Mutations in a nanobody modelled against thioredoxin

Target, thioredoxin: MSDKIKHVTDASFEADVLQAQGPVLVDYWAEWCGPCKMIAPVLDDIAATYEGKLTVAKLNIDENQETPAKHGVRGIPTLMLFKNGNVEATKVGALSKSQLAAFLDAHL

Starting nanobody (the binder), numbered sequentially along the chain: QVQLVESGGGLVQAGDSLRLSCAASGRTELIITYGWFRQAPGKERERVASIKVKDGSTDYADSVKGRFTISRDNAKRTLYLQMNTLKPEDTAVYYCAALDVNSRLYWGQGTQVTVSS

Structure prediction before any mutation:
Amino acid sequence: MSDKIKHVTDASFEADVLQAQGPVLVDYWAEWCGPCKMIAPVLDDIAATYEGKLTVAKLNIDENQETPAKHGVRGIPTLMLFKNGNVEATKVGALSKSQLAAFLDAHL
Amino acid sequence: QVQLVESGGGLVQAGDSLRLSCAASGRTELIITYGWFRQAPGKERERVASIKVKDGSTDYADSVKGRFTISRDNAKRTLYLQMNTLKPEDTAVYYCAALDVNSRLYWGQGTQVTVSS
């Protein structure tokens, strides 16, 4: 959908997220997760709005099981903000656009 | 808060049918979606089927469409997977999963299905 969303995998996570220049918001999601699908257009908007300030990435937990386990992901959707390779903040559950913007503004 | 226990696996021959059951206990009124997953040796886990609690709508992986049916009995708090026309490639550990309104995932311990030719 949006060319601004980076799709990351267990294999690419180190390079795309942990070693990235600038903050990365990772959405842990799955196809069977209704709330995950509800926030997808919100993430598209955020990626456009925060272009240059934030990279938005998605990791499909059905296809990539190593990274969610390493980061203690026990629910979906989970939004995890990385700064300089470290977890800055985590939010579990679907968010409205205004809630996600507030979350990001508090931590960027 | 929710516990899931699978049963019904076993060794069968190609072309056979099996019915898997998943007993749910705990705060099951909070569950919004159930699913069946499977993992063959050396492969990643894949989604087999899912069912939404609210409207009963289902979705299936292409590899099982027309052969497998997901269903549930709310009164018995039990999820089912009817597997017909089994193939050797269906051999896997089958897992029951649930997602609740608080975005929490729950997994069962799995039941082995082995399909011999």
């Amino acid at each position: 959908m949006s060319d601004k969303i980076k799709h990351v995998t267990d294999a690419s996570f180190e390079a795309d997220v942990l070693q990235a220049q600038g903050p990365v918001l990772v959405d842990y999601w799955a196809e069977w997760c209704g709330p995950c699908k509800m926030i997808a257009p919100v993430l598209d908007d955020i990626a456009a709005t925060y272009e240059g300030k934030l990279t938005v990435a998605k990791l499909n937990i059905d296809e990539n099981q190593e990274t969610p386990a390493k980061h203690g992901v026990r629910g979906i959707p989970t939004l995890m903000l990385f700064k300089n390779g470290n977890v800055e903040a985590t939010k579990v559950g679907a968010l409205s656009k205004s809630q996600l913007a507030a979350f990001l503004d508090a931590h960027l | 808060q929710v516990q899931l226990v699978e049963s019904g696996g076993g060794l069968v021959q190609a072309g056979d049918s099996l019915r898997l059951s998943c007993a749910a206990s705990g705060r099951t009124e909070l569950i919004i979606t159930y699913g069946w997953f499977r993992q063959a040796p050396g492969k990643e886990r894949e989604r087999v089927a899912s069912i939404k609690v609210k409207d009963g709508s289902t979705d299936y992986a292409d590899s099982v469409k027309g052969r497998f049916t997901i269903s549930r009995d709310n009164a018995k708090r039990t999820l089912y997977l009817q597997m017909n026309t089994l193939k050797p490639e269906d051999t896997a550990v089958y897992y029951c999963a649930a997602l609740d309104v608080n975005s929490r995932l729950y997994w069962g311990q799995g039941t082995q299905v082995t399909v011999s030719s």

All structures were computed, so every effect on binding described here is a prediction rather than a measurement.

Round 1. K52D/A97Q was predicted to improve binding and became the parent sequence. In the binder's CDR3, Gln97 packed against the target's Trp32 as Ala97 had, and its longer side chain may have covered the indole ring better. Position 52, in CDR2, had no lasting target contact as either Lys or Asp. Binder Thr33 and Arg104 loosened their packing on target Trp32 and Arg74, respectively. This round alone could not assign the gain to either mutation.

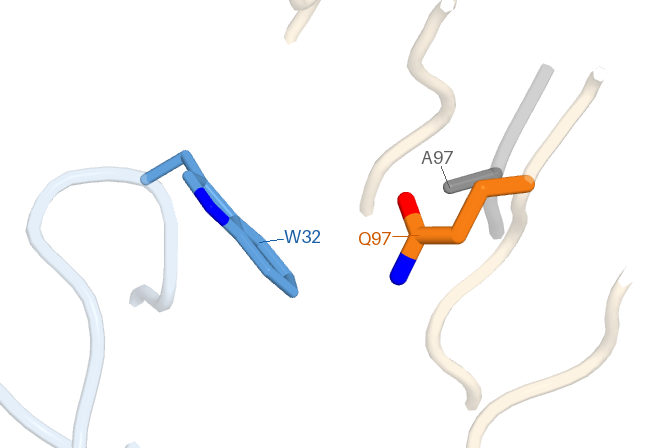
A97Q beside target Trp32, with the old side chain in gray, the new one in orange and target residues in blue. Throughout, dashed lines are the polar contacts of just the one model drawn; the discussion ignores those that don't recur across predictions.

Round 2. N102S left predicted binding essentially unchanged, and the parent sequence was kept. Asn and Ser at this CDR3 position both only grazed the target's Val92, so shortening the polar side chain probably had little to disturb.

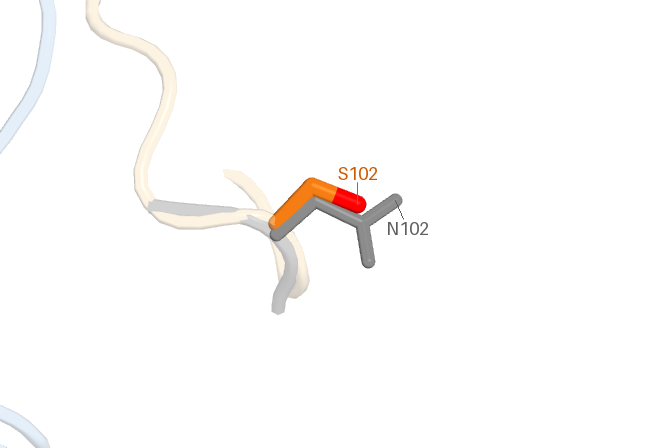
N102S, with no target residue near enough to be drawn.

Round 3. S103I/L105W ranked far worse and was discarded. In the parent's CDR3, Ser103 made a main-chain hydrogen bond with target Ile76 and a further bond to that residue's backbone, presumably through its hydroxyl. Leu105 lay against target Trp32, Arg74, Gly75 and Ile76 and paired its backbone with that of Arg74. The variant could not be placed reliably on the target. Loss of the hydroxyl, crowding by the large Trp, or both could have been responsible.

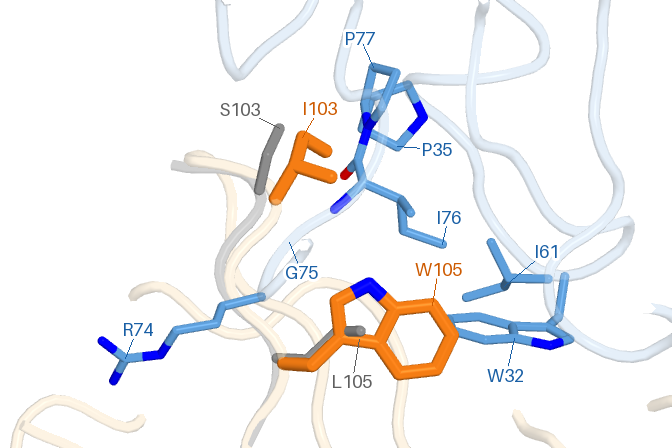
S103I/L105W laid onto the earlier design's pose, near target Trp32, Pro35, Arg74, Gly75 and Ile76.

Round 4. With V101S, the modelled interaction got stronger, and the mutation was carried forward. Neither Val nor Ser at this CDR3 position touched the target consistently, so the contacts did not explain the gain. A small polar residue may simply have suited the loop better.

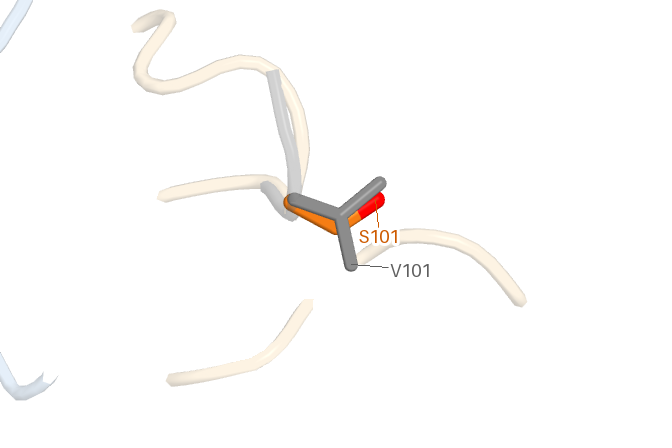
V101S, with no target residue within drawing range.

Round 5. Predicted binding was much weaker for T33R/R104D, which was dropped. Binder Thr33, in CDR1, had only brushed target Trp32, and binder Arg104 had been marginally in contact with target Arg74 and Gly75. An Asp near Arg74 might seem electrostatically attractive, but the variant had no dependable binding pose. A long, charged Arg beside Trp32 or a disturbance of CDR3 were both possible causes.

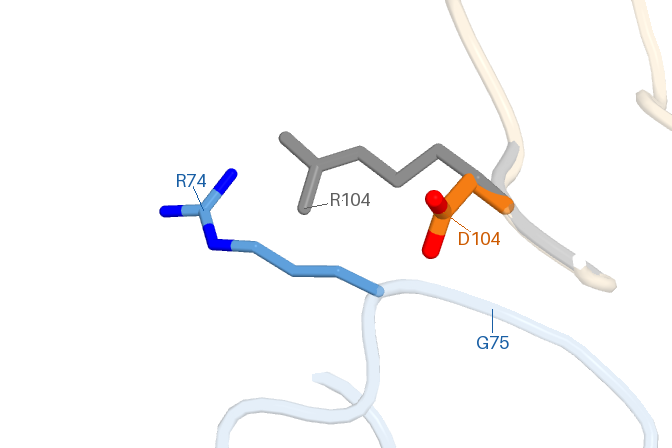
R104D near target Arg74 and Gly75.

Round 6. N102V/S103Y was predicted to impair binding severely and was not kept. Binder Val102, like Asn, hardly reached target Val92. Tyr103 spread over target Pro35, Pro77, Val92 and Gly93 and retained the main-chain bond with Ile76, but lacked the second hydrogen bond made by Ser. Binder Leu99 also lost its contact with target Cys33. The added aromatic packing apparently did not offset these losses, although Val102 may have shared the blame.

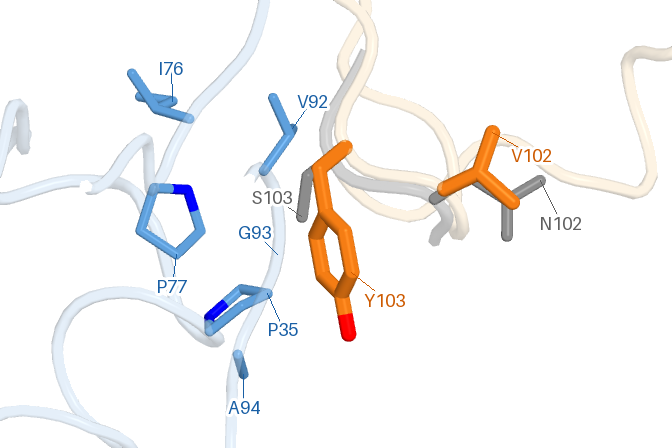
N102V/S103Y near target Pro35, Ile76, Pro77, Val92 and Gly93.

Round 7. Q97S/L105T ranked far below the parent sequence, which was retained. Binder Gln97 and Leu105 had both rested on target Trp32, with Leu105 also lying along Arg74 to Ile76. The variant's position on the target was uncertain. Two smaller hydroxyl-bearing residues probably offered too little nonpolar surface to this patch, but their effects were not separated.

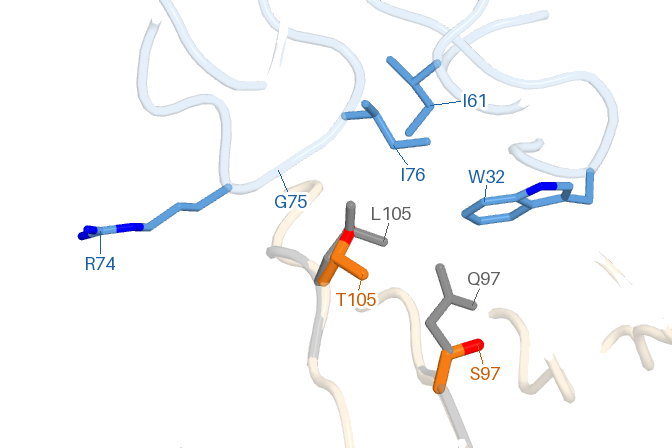
Q97S/L105T superimposed on the earlier design's pose, near target Trp32, Ile61, Arg74, Gly75 and Ile76.

Round 8. Q97P weakened the modelled interaction and was set aside. Pro97 still met target Trp32, and the binder's framework gained contacts, Phe37 with target Asp62 and Arg45 with target Gln65. However, binder Leu99 no longer packed on Trp32, nor Leu105 on Arg74. Proline restricts the backbone and lacks an amide hydrogen, so it may have shifted CDR3 away from its better fit.

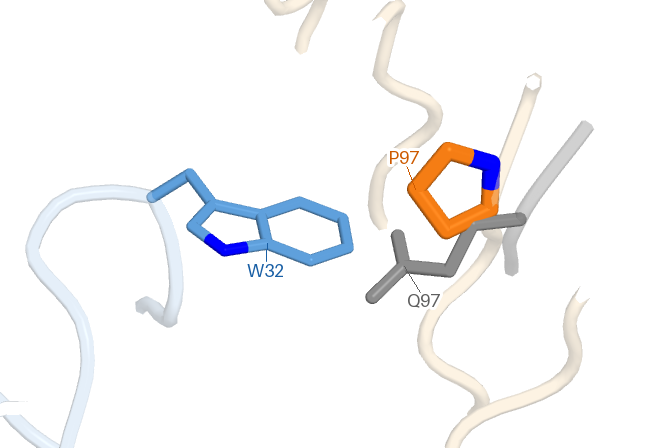
Q97P beside target Trp32.

Round 9. Q97W also ranked worse, so the binder kept Gln97. The new Trp packed against the target's Trp32, as Gln had, and the contacts gave no clear reason for the decline. A bulky, rigid ring may have fitted the space less well than a flexible side chain.

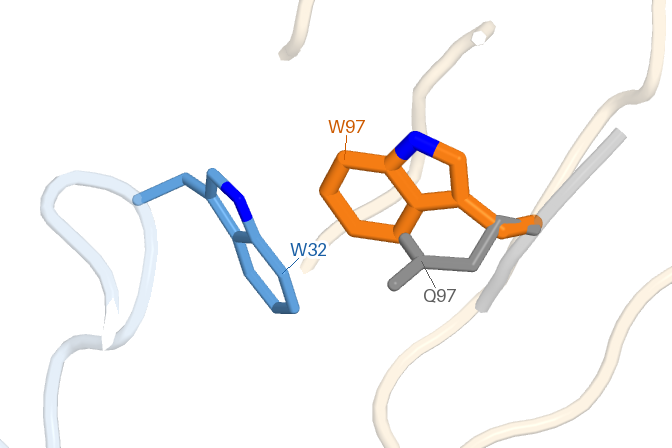
Q97W beside target Trp32.

Round 10. N102D made no appreciable difference to predicted binding and was not adopted. Binder Asp102 remained at the fringe of target Val92, as Asn had been. Together with round 2, this suggested that the position accepted small polar residues, charged or neutral.

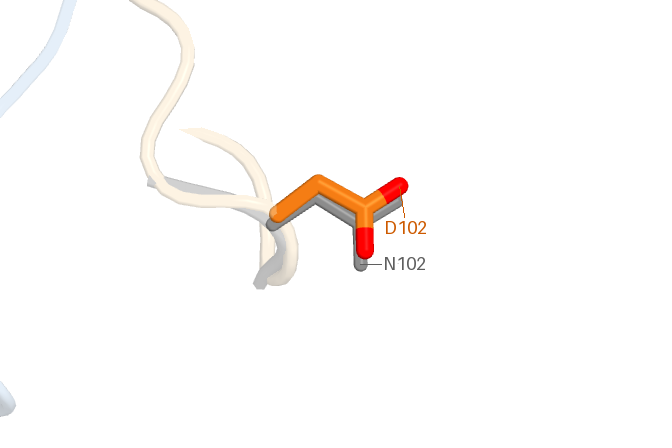
N102D, with no target residue close enough to appear.

Round 11. For S103Q, predicted binding was far weaker, and the parent sequence stood. Binder Ser103 had been doubly hydrogen-bonded to the backbone of target Ile76, whereas the Gln variant yielded no trustworthy pose. This single mutation showed that polarity alone was insufficient. Together with the Ile and Tyr variants, it pointed to a need for a short side chain with a hydroxyl close to the main chain.

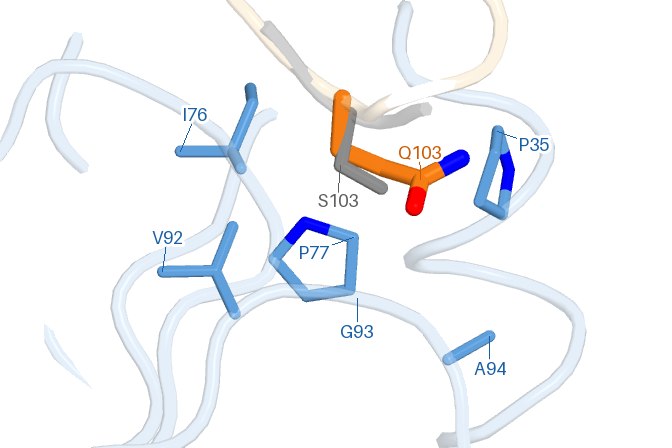
S103Q near target Pro35, Ile76, Pro77, Val92, Gly93 and Ala94.

Round 12. D55S/L105I ranked better and became the parent sequence. Binder Ile105 preserved the packing on target Trp32, Gly75 and Ile76 and the main-chain bond with Arg74, although it no longer packed against Arg74. Position 55, in CDR2, made no sustained target contact before or after. Ile retained the size and hydrophobicity of Leu, and its β-branching may have favored an extended backbone, but removal of the charge at 55 could also have produced the gain.

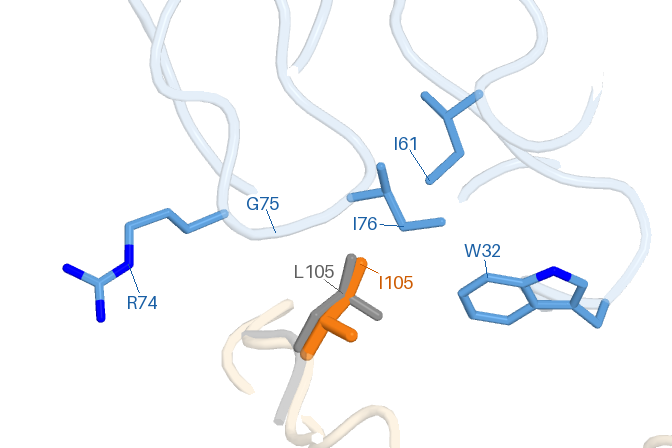
L105I among target Trp32, Ile61, Arg74, Gly75 and Ile76.

Round 13. The modelled interaction got much weaker with L99V/R104W, and neither mutation was kept. In the parent's CDR3, Leu99 covered target Trp32 and Cys33, while Arg104 sat near the like-charged target Arg74. Although Trp removed that potential repulsion, the variant could not be positioned with confidence. Val may have been too short to reach Trp32 and Cys33, or Trp too bulky between the hydrogen-bonded residues 103 and 105.

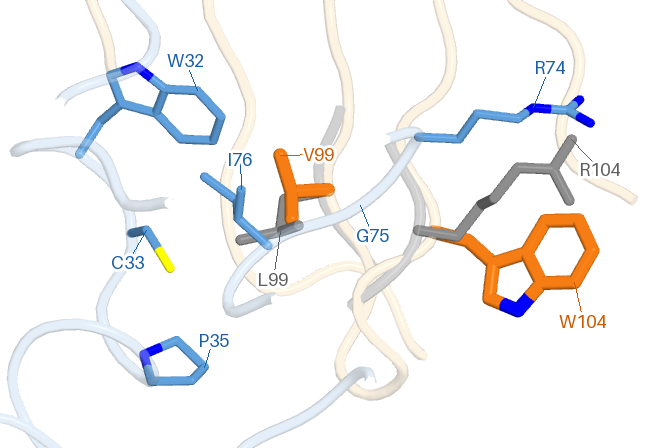
L99V/R104W laid onto the earlier design's pose, near target Trp32, Cys33, Arg74, Gly75 and Ile76.

Round 14. T33I/Q97F was predicted to impair binding and was discarded. Binder Ile33 packed on target Trp32 and Cys33, where Thr had made only glancing contact with Trp32, and Phe97 stayed against Trp32. The extra contact therefore brought no net benefit. The result resembled that of Q97W and was consistent with a poor fit for aromatic rings at 97, though the effect of Ile33 was not isolated.

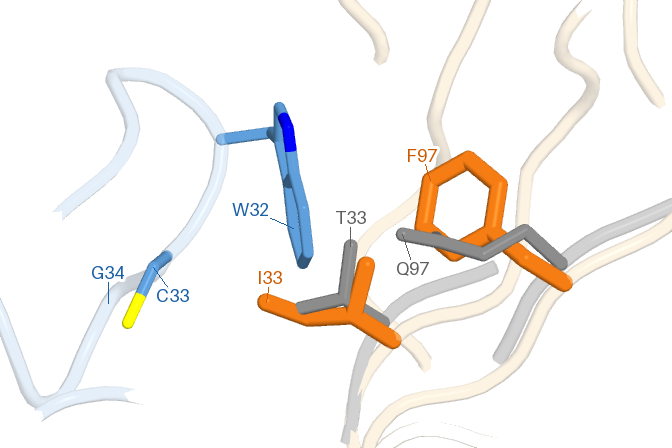
T33I/Q97F near target Trp32, Cys33 and Gly34.

Round 15. S50N gave stronger predicted binding and was taken into the parent sequence. At this CDR2 position, Ser had scarcely reached target Trp32, whereas Asn packed against it. Arg47 of the binder's framework lost its own contact with that residue. The slightly larger, planar amide plausibly filled a gap beside the indole.

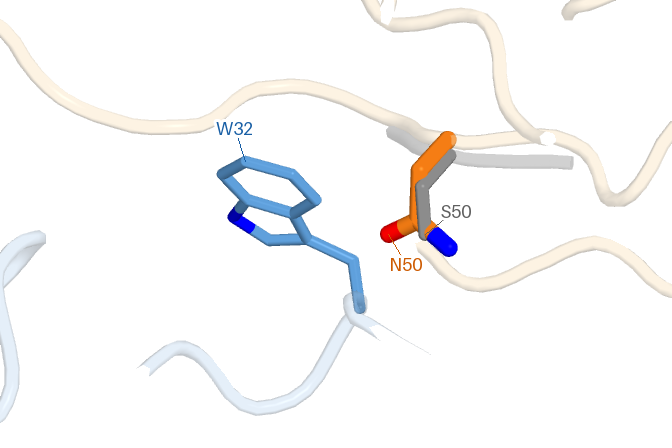
S50N beside target Trp32.

Round 16. N50M ranked worse, and binder Asn50 was retained. Met also packed on target Trp32, so contact alone did not account for the difference. With Ser seemingly too short and Met longer and nonpolar, the site appeared to favor a compact polar residue of intermediate size.

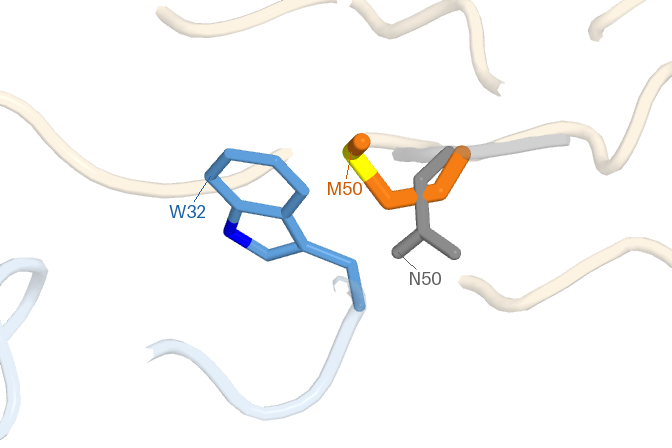
N50M beside target Trp32.

Round 17. Reverting with Q97A weakened predicted binding, so Gln stayed. Binder Ala97 made only faint contact with target Trp32, and renewed packing by binder Arg47 on that residue did not compensate. This isolated a benefit of Gln over Ala in the current background, probably from its greater reach, and supported a role for A97Q in round 1.

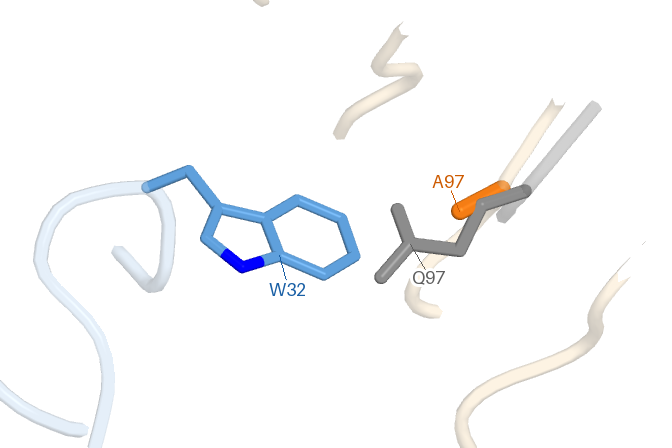
Q97A beside target Trp32.

The best design overall was that of round 15, carrying S50N/K52D/D55S/A97Q/V101S/L105I. It ranked far better than the starting nanobody, and its interface was predicted with confidence.

Final nanobody: QVQLVESGGGLVQAGDSLRLSCAASGRTELIITYGWFRQAPGKERERVANIDVKSGSTDYADSVKGRFTISRDNAKRTLYLQMNTLKPEDTAVYYCQALDSNSRIYWGQGTQVTVSS

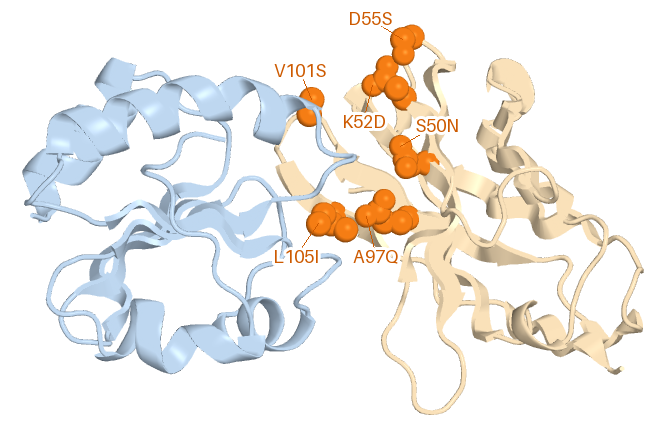
The whole final complex, with the target in pale blue, the binder in pale orange and side chains that differ from the start as orange spheres.

The predictions favored a binder that surrounded the target's Trp32 and paired with the backbone of its Arg74 to Ile76 loop. Binder Phe37, Asn50, Gln97, Leu99 and Ile105 enclosed Trp32, with Leu99 also reaching Cys33. Binder Ser103 and Ile105 supplied the hydrogen bonds to Ile76 and Arg74. At the edges, binder Ile32 packed on target Pro35, and binder Arg45 made a backbone hydrogen bond to target Gln65.

The preferred side chains were a compact amide at 50, the longer amide of Gln at 97, Ser at 103 and an aliphatic Ile or Leu at 105. Position 102 tolerated small polar residues, and Ser outperformed Val at 101 without a steady target contact. The models argued against Met at 50, against Ala, Pro or aromatic rings at 97, and against larger residues at 103. Thr33, Leu99 and Arg104 of the binder were best left alone, though they were changed only in double mutants. Additional contacts were not enough when they came with the loss of these hydrogen bonds or a poorer fit around Trp32.